Client: The target is bacterial large ribosomal subunit protein uL29: MKKSQRKEIKEKTFEELQADGRNLRQELLHLRLQQASAQLEKSARLNTLRRDIARIETRLSQIRISKAAAPAQTAG

The starting nanobody, numbered sequentially along its chain, is: EVQLVESGGGLVQTGDSLRLSCAASGSTVDFWSMAWFRQAPGKQRELVARVTSTGSTNYADFAKVRFTISRDTAKQTVYLQMSSLRPEDTAVYYCAVKQFLSSYWGQGTQVTVSS

Predicted starting complex, target first:
């Protein structure tokens, strides 16, 4: 992820990130249904969607941790 | 990749109506908000109207009454219906889409409103 993109995601609010996440998940569902119906579309967008969803989830987790003023929990 | 092409601009008179079109090509842009912006000479680009993937709209104050944004998801096209045009609406109008962290812009279409 580029430096400018990392800055942009940090500037998004929790609610904006949730809305973006819903949009990405809706698009992902749509493309998966097309794939399942043999109405095939190029799958490169699927990989981008999965990566962007993961980026959003990571940022939402960071915000929740910061908002709760609790240290990050390390599993393992 | 996303490509946006605006059309429908031109020279019109005060009080006229004009409909701008923005054709999007590429992936699944219809899942993302699309917007119209405008930039008058010597001024910063400003939002005119935005429409979400679900059809919800948001307008700048100057556009609330006179302009209508709509989209045709089957054609991946967004429209800006402008009514009661005034000389201060003279600007280059740009179509934009924001896919999370990526912004795409068209080349713009000139709208000139004479008094």

Consultant: Every structure and outcome here rests on computational prediction, not measurement.

Client: How does T28→H + F31→M + F100→H alter the way the binder recognises the target?

Consultant: Predicted recognition worsens. In the starting binder, CDR3's F100 lies against target I9, K12, D20, D52 and I56. In CDR1, T28 hydrogen-bonds to target E27, while F31 rests on target Q26, E27 and H30. The variant cannot be placed reliably. Histidine may be too polar to replace F100, but no mutation is isolated.

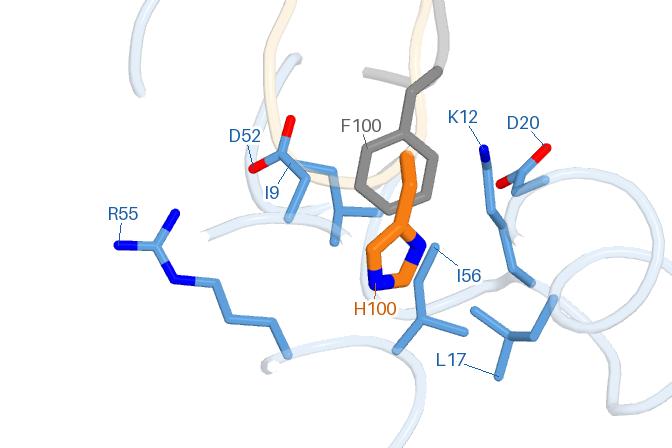
F100→H near target I9, D20 and I56, with the old side chain gray, the new one orange and target residues blue. These views use one predicted model apiece and draw its polar contacts as dashes; some don't hold up in repeat predictions, and the text doesn't count them.

Client: How does F31→M + K98→H + F100→I stack up against the incumbent, the best design so far?

Consultant: Behind it on predicted binding. Binder K98 forms a salt bridge with target E8, which a mostly uncharged histidine would struggle to keep. Both phenyl rings go too, and the new contacts are uncertain.

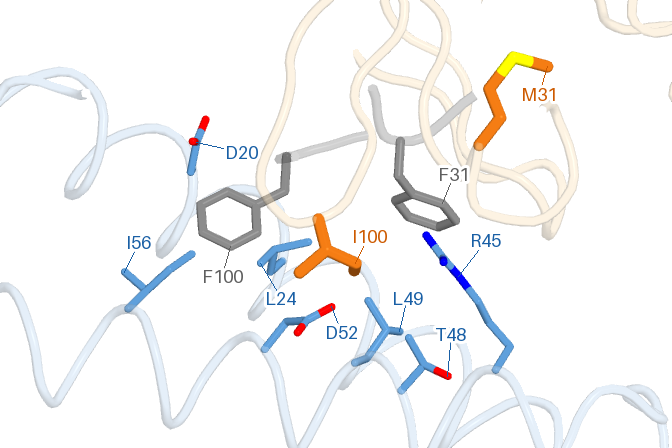
F100→I + F31→M, with target D20, L24, D52 and I56.

Client: Tighter or looser binding after F31→Y + F100→I + L101→Y?

Consultant: Looser, by prediction. Binder L101 nestles against target Q5, E8 and I9, where tyrosine may be too bulky. Without a dependable structure for the variant, that remains a guess.

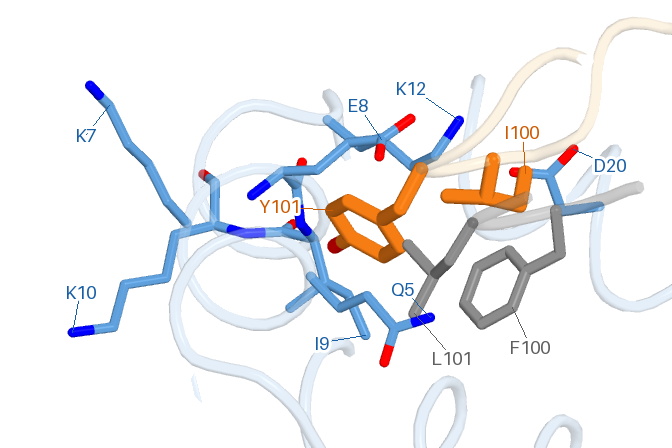
F100→I + L101→Y overlaid on the incumbent's pose, near target Q5, E8 and I9.

Client: True or false: F31→I + L101→T would boost affinity.

Consultant: False; predicted affinity goes down, and no clear binding arrangement emerges. Threonine offers target I9 less hydrophobic surface than leucine, though losing the binder's F31 ring could matter as much.

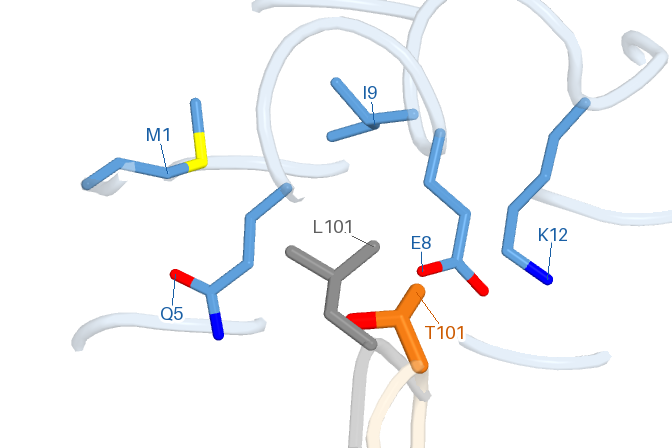
L101→T overlaid on the incumbent's pose, beside target Q5, E8 and I9.

Client: Would T28→S + D30→N likely compromise the binder's hold?

Consultant: Unlikely; the hold is predicted to tighten, and this becomes the incumbent. The contacts don't explain why. Binder T28 gives up its hydrogen bond to target E27 and its packing against target L31, with serine only grazing target E27 and H30. Binder position 30 has no stable contact before or after.

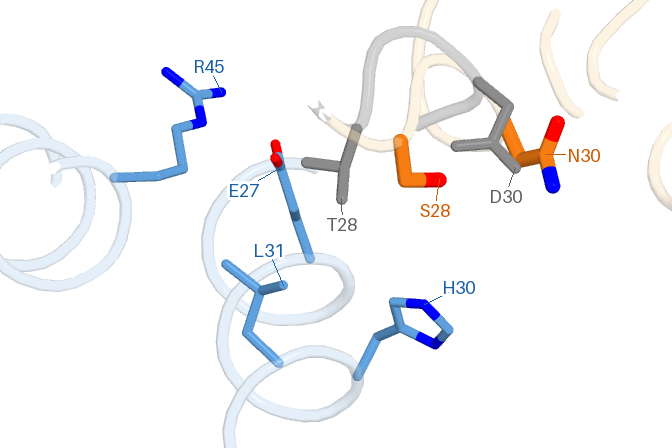
T28→S + D30→N, with target E27, H30 and L31.

Client: Is the K98→F + F100→R variant predicted to bind more strongly?

Consultant: No, it is predicted to bind far more weakly, with no trustworthy placement. Phenylalanine cannot form the salt bridge to target E8, and arginine would bring charge to where the old ring meets target I9, L24 and I56.

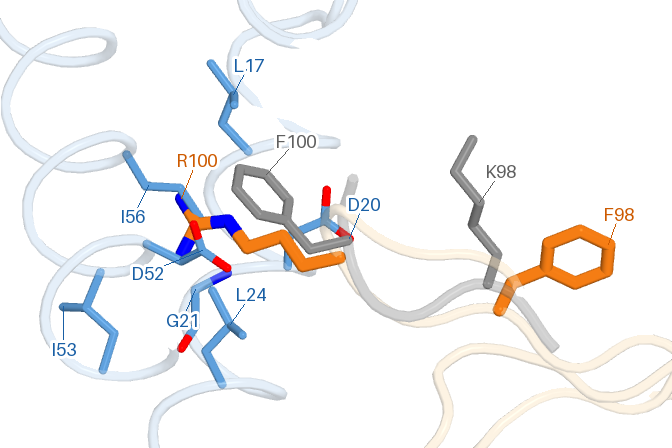
K98→F + F100→R overlaid on the incumbent's pose, with target D20, L24 and I56.

Client: How does S28→N + F100→R alter recognition?

Consultant: Predicted recognition worsens sharply, and the geometry is again unresolved. This step keeps binder K98, and S28 has little contact to lose, so suspicion falls on the arginine. Despite target D20 and D52, that site seems to prefer a ring to a positive charge.

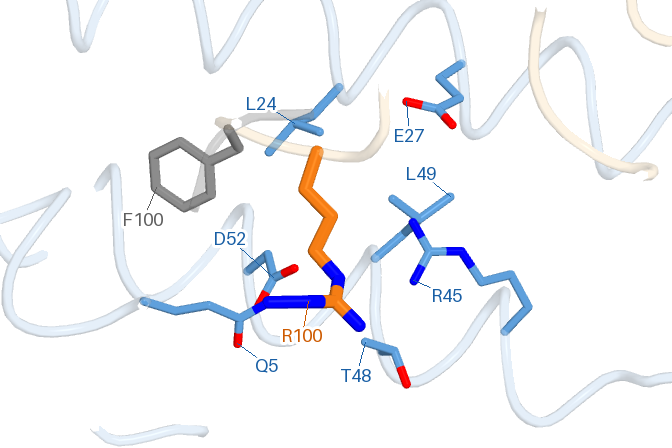
F100→R, with target L24, R45 and D52.

Client: How does S28→P + F31→Y + S102→T compare with the incumbent?

Consultant: It falls behind in predicted binding. Binder Y31 keeps the backbone hydrogen bond to target N23, but leans on that residue instead of target Q26, E27 and H30. Binder P28 makes no lasting contact, and position 102 trades a faint touch on target Q5 for one on R45. The lost packing may contribute.

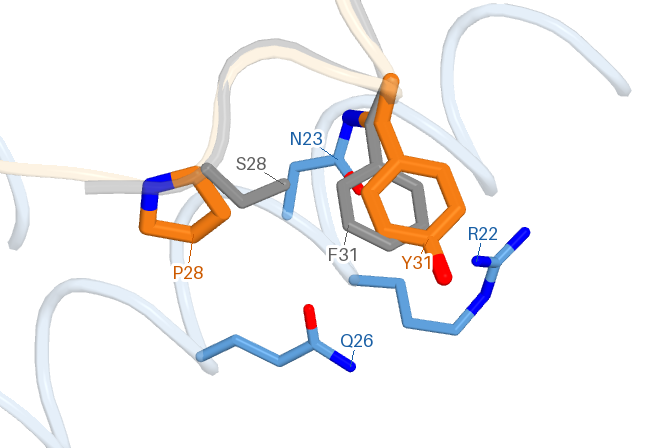
F31→Y + S28→P near target R22, N23 and Q26, with the old binder overlaid on the new pose.

Client: Tighter or looser after F31→Q + F100→S?

Consultant: Much looser, the prediction says. Both aromatic side chains become polar, and serine is probably too small to cover target I9, L24 and I56. Where the variant would sit is unclear.

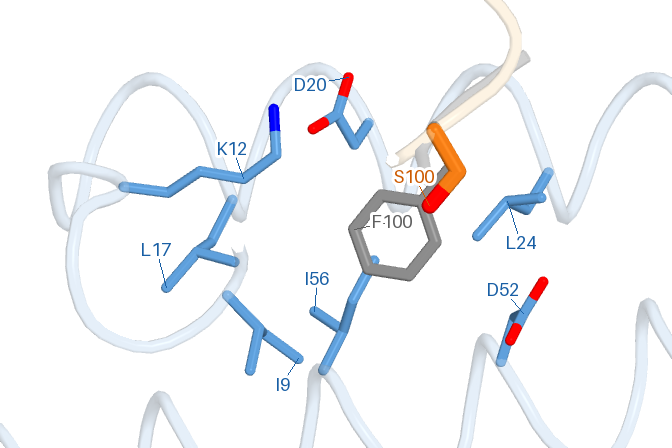
F100→S overlaid on the incumbent's pose, among target I9, L24 and I56.

Client: True or false: S27→L + K98→V would raise affinity.

Consultant: False; computed affinity drops steeply, leaving no convincing complex. Binder S27 only brushes target E27 and R45, so losing the salt bridge to target E8 is the likelier cause, although leucine's bulk could also interfere.

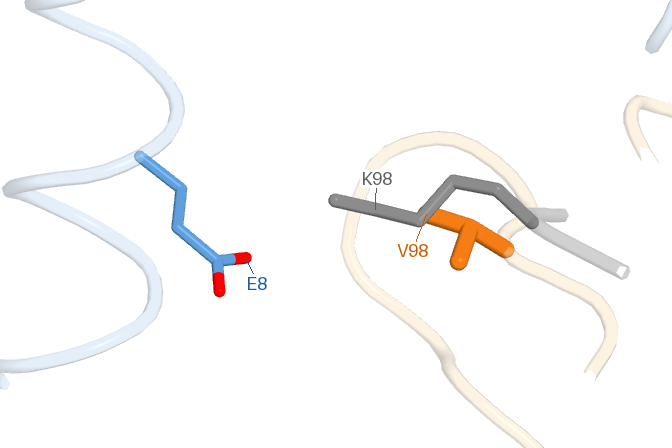
K98→V beside target E8.

Client: Would F31→Y + S102→G likely compromise the hold?

Consultant: Yes, the modelled hold weakens, for no obvious reason in the contacts. Binder Y31 retains the backbone bond to target N23 and the packing against Q26, E27 and H30. Position 102 merely moves its light touch from target Q5 to E8.

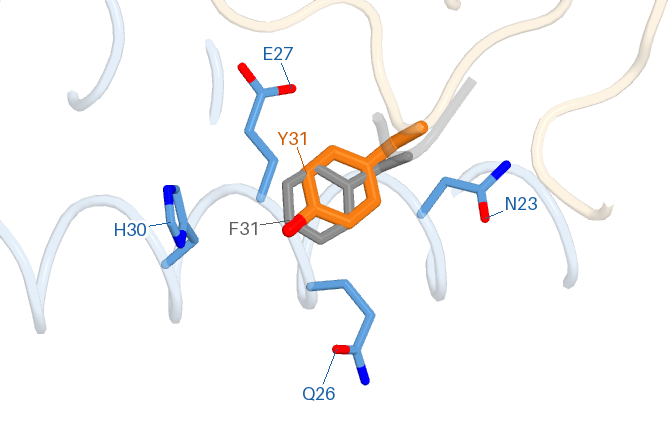
F31→Y beside target N23, Q26, E27 and H30.

Client: Is F31→M + F100→L + L101→Y predicted to bind more strongly?

Consultant: No, far weaker binding is expected, and the variant's position is uncertain. Leucine keeps binder position 100 hydrophobic but may cover target I9, L24 and I56 less well than a flat ring. The other two mutations could also disturb packing.

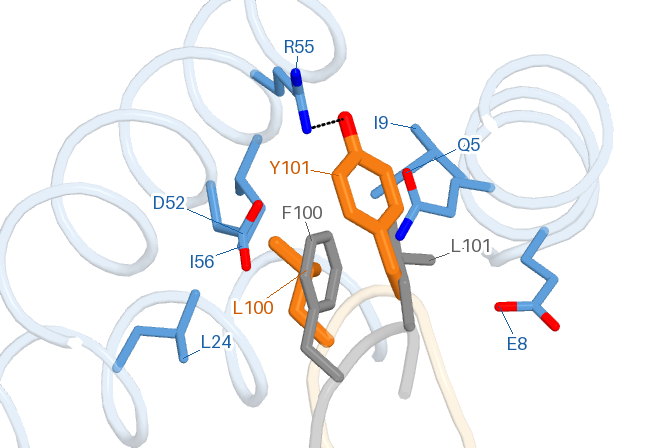
F100→L + L101→Y, with target E8, I9, L24 and I56.

Client: How does F31→D + W32→L alter recognition?

Consultant: Predicted recognition improves, and both mutations carry forward. Binder D31 exchanges the ring's packing for a salt bridge with target R22. Binder L32 stays against target N23 but lacks tryptophan's contact with target L24 and hydrogen bond to E27.

Elsewhere, binder E1 gains a backbone hydrogen bond to target E27 and packing against R45, while binder S28 gains a backbone bond to target N23. The smaller side chains may let CDR1 settle differently, but neither mutation earns the credit alone.

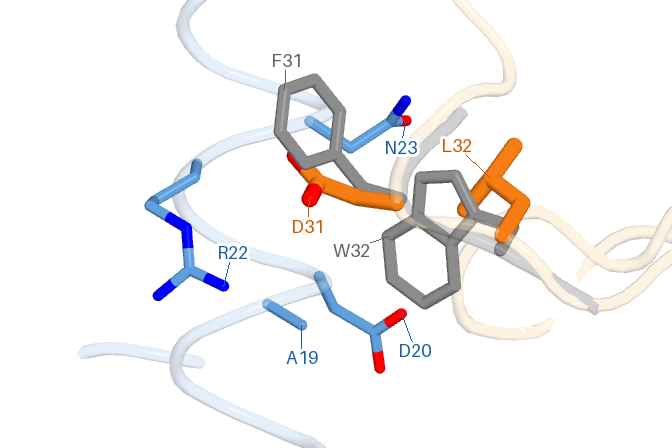
F31→D + W32→L near target A19, R22 and N23, with the old binder overlaid on the new pose.

Client: How does D31→Y + N58→Y stack up against the incumbent?

Consultant: Far behind on predicted binding. Binder Y31 loses the salt bridge to target R22 and only skims N23, and the backbone bonds from binder E1 and S28 disappear. Position 58, in CDR2, has no persistent contact either way, which points to the lost aspartate.

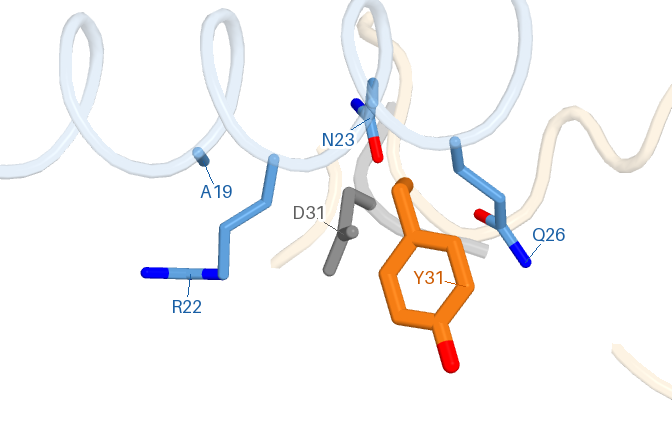
D31→Y beside target A19, R22 and N23.

Client: Tighter or looser after D31→Q + Q99→L + F100→Y?

Consultant: Looser, as modelled, and the binder shifts. The bridge to target R22 goes. Binder L99 still meets target L24 but cannot make glutamine's hydrogen bonds to target N23, E27 and R45. Binder Y100 keeps much of the ring's packing, so the missing polar links may matter most.

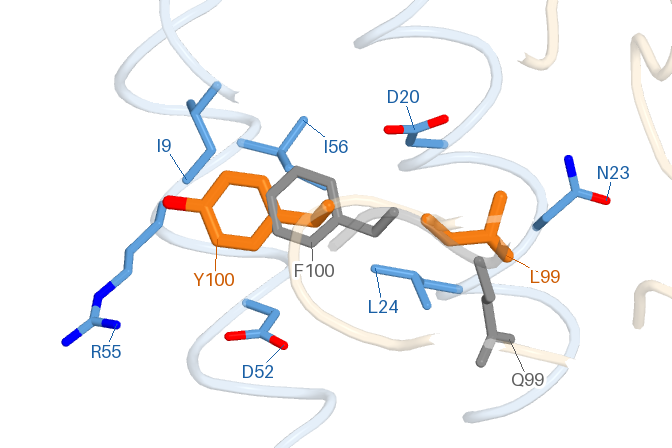
F100→Y + Q99→L, with target I9, N23, L24 and I56.

Client: True or false: S28→P + V29→I + T52→R would boost affinity.

Consultant: True, predicted affinity goes up, making this the incumbent. Binder P28 keeps the backbone bond to target N23 and adds packing against Q26. Binder S27 gains a hydrogen bond to target N23, and binder D31 now rests on target A19 and R22. Neither I29 nor R52 of the binder makes lasting contact. Proline may steady CDR1, though it is not isolated and also appears in an earlier losing step.

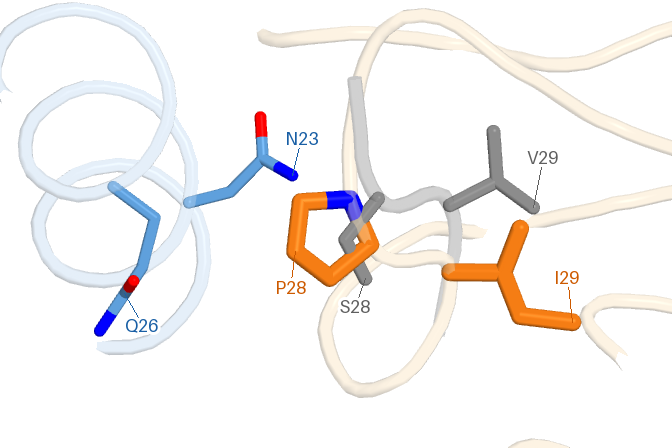
S28→P + V29→I, with target N23 and Q26.

Client: Would S53→Y + F100→W + Y104→W likely compromise the hold?

Consultant: Unlikely; the predicted hold stays about the same, so the incumbent remains. Binder W100 keeps the ring's packing, reaches target L17 and hydrogen-bonds to D52, but loses a backbone bond to target K12. Binder Y53 settles against target E16 and A19, while position 104 loses its faint contact with target R45. A larger ring seems tolerated at 100.

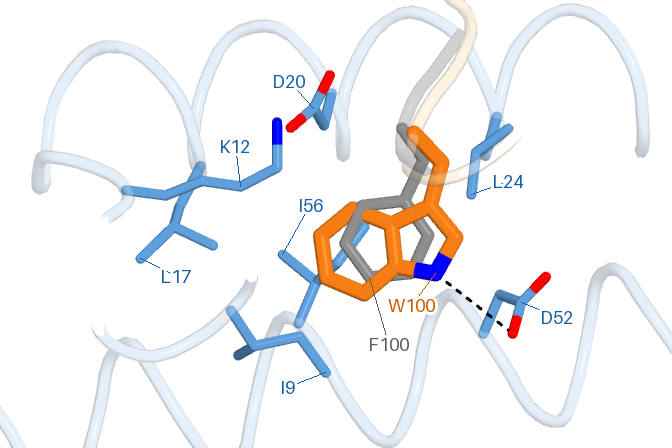
F100→W among target I9, L17, L24 and D52.

Client: Is L32→D + S53→M predicted to bind more strongly?

Consultant: No, it is predicted to bind much more weakly. Binder D32 swaps packing on target N23 for a salt bridge with K12, and binder M53 loses a slight touch on target A19. The binder repositions, gaining hydrogen bonds to target R45 but losing those from its own E1, S27 and P28. The new charge may pull CDR1 out of place.

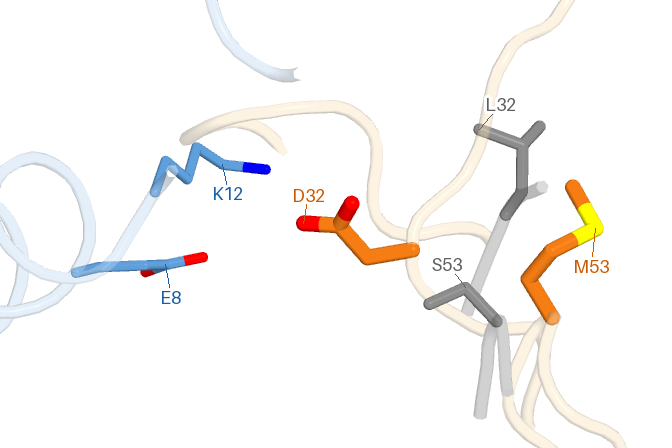
L32→D + S53→M, with target E8 and K12 and the old binder overlaid on the new pose.

Client: How does D31→V + L101→R alter recognition?

Consultant: Predicted recognition worsens greatly, with no reliable structure. Valine cannot form the bridge to target R22, and arginine may suit target I9 poorly despite nearby E8. Either could be responsible.

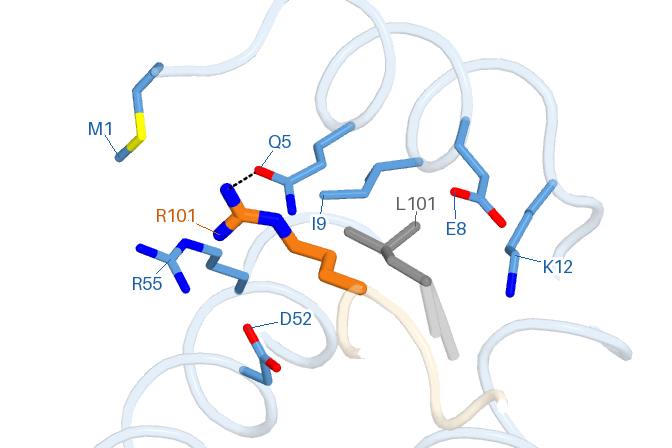
L101→R, with target Q5, E8 and I9.

Client: Which design comes out best overall?

Consultant: The one carrying T28→P + V29→I + D30→N + F31→D + W32→L + T52→R. It is predicted to bind far better than the start, with a confidently modelled interface: EVQLVESGGGLVQTGDSLRLSCAASGSPINDLSMAWFRQAPGKQRELVARVRSTGSTNYADFAKVRFTISRDTAKQTVYLQMSSLRPEDTAVYYCAVKQFLSSYWGQGTQVTVSS

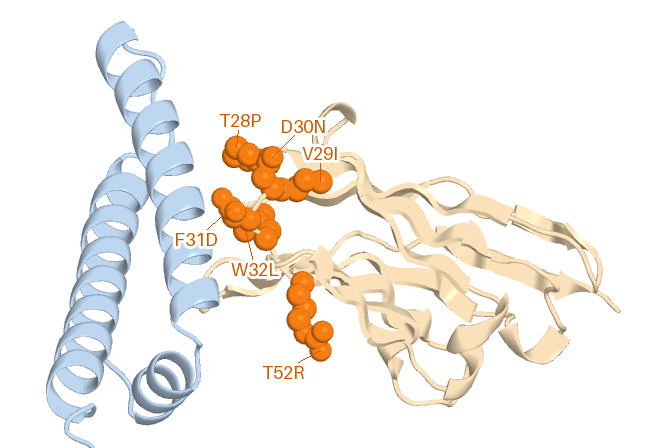
The final complex, with the target pale blue, the binder pale orange and side chains that differ from the start as orange spheres.

Client: What does this target want from a binder?

Consultant: In CDR3, the predictions favor lysine at 98 for target E8, glutamine at 99 for target N23, E27 and R45, and leucine at 101 against target Q5, E8 and I9. Position 100 wants phenylalanine, or perhaps tryptophan, over target I9, L24 and I56.

In CDR1, they favor aspartate at 31 for target R22, with binder S27, P28 and L32 gathered around target N23. The framework's E1 adds a backbone bond to target E27 and a salt bridge to K42.

Although the mutations come in groups, the predictions argue against small, aliphatic or charged residues at binder position 100, removing the charge from K98 or D31, replacing L101, and putting an acid at 32.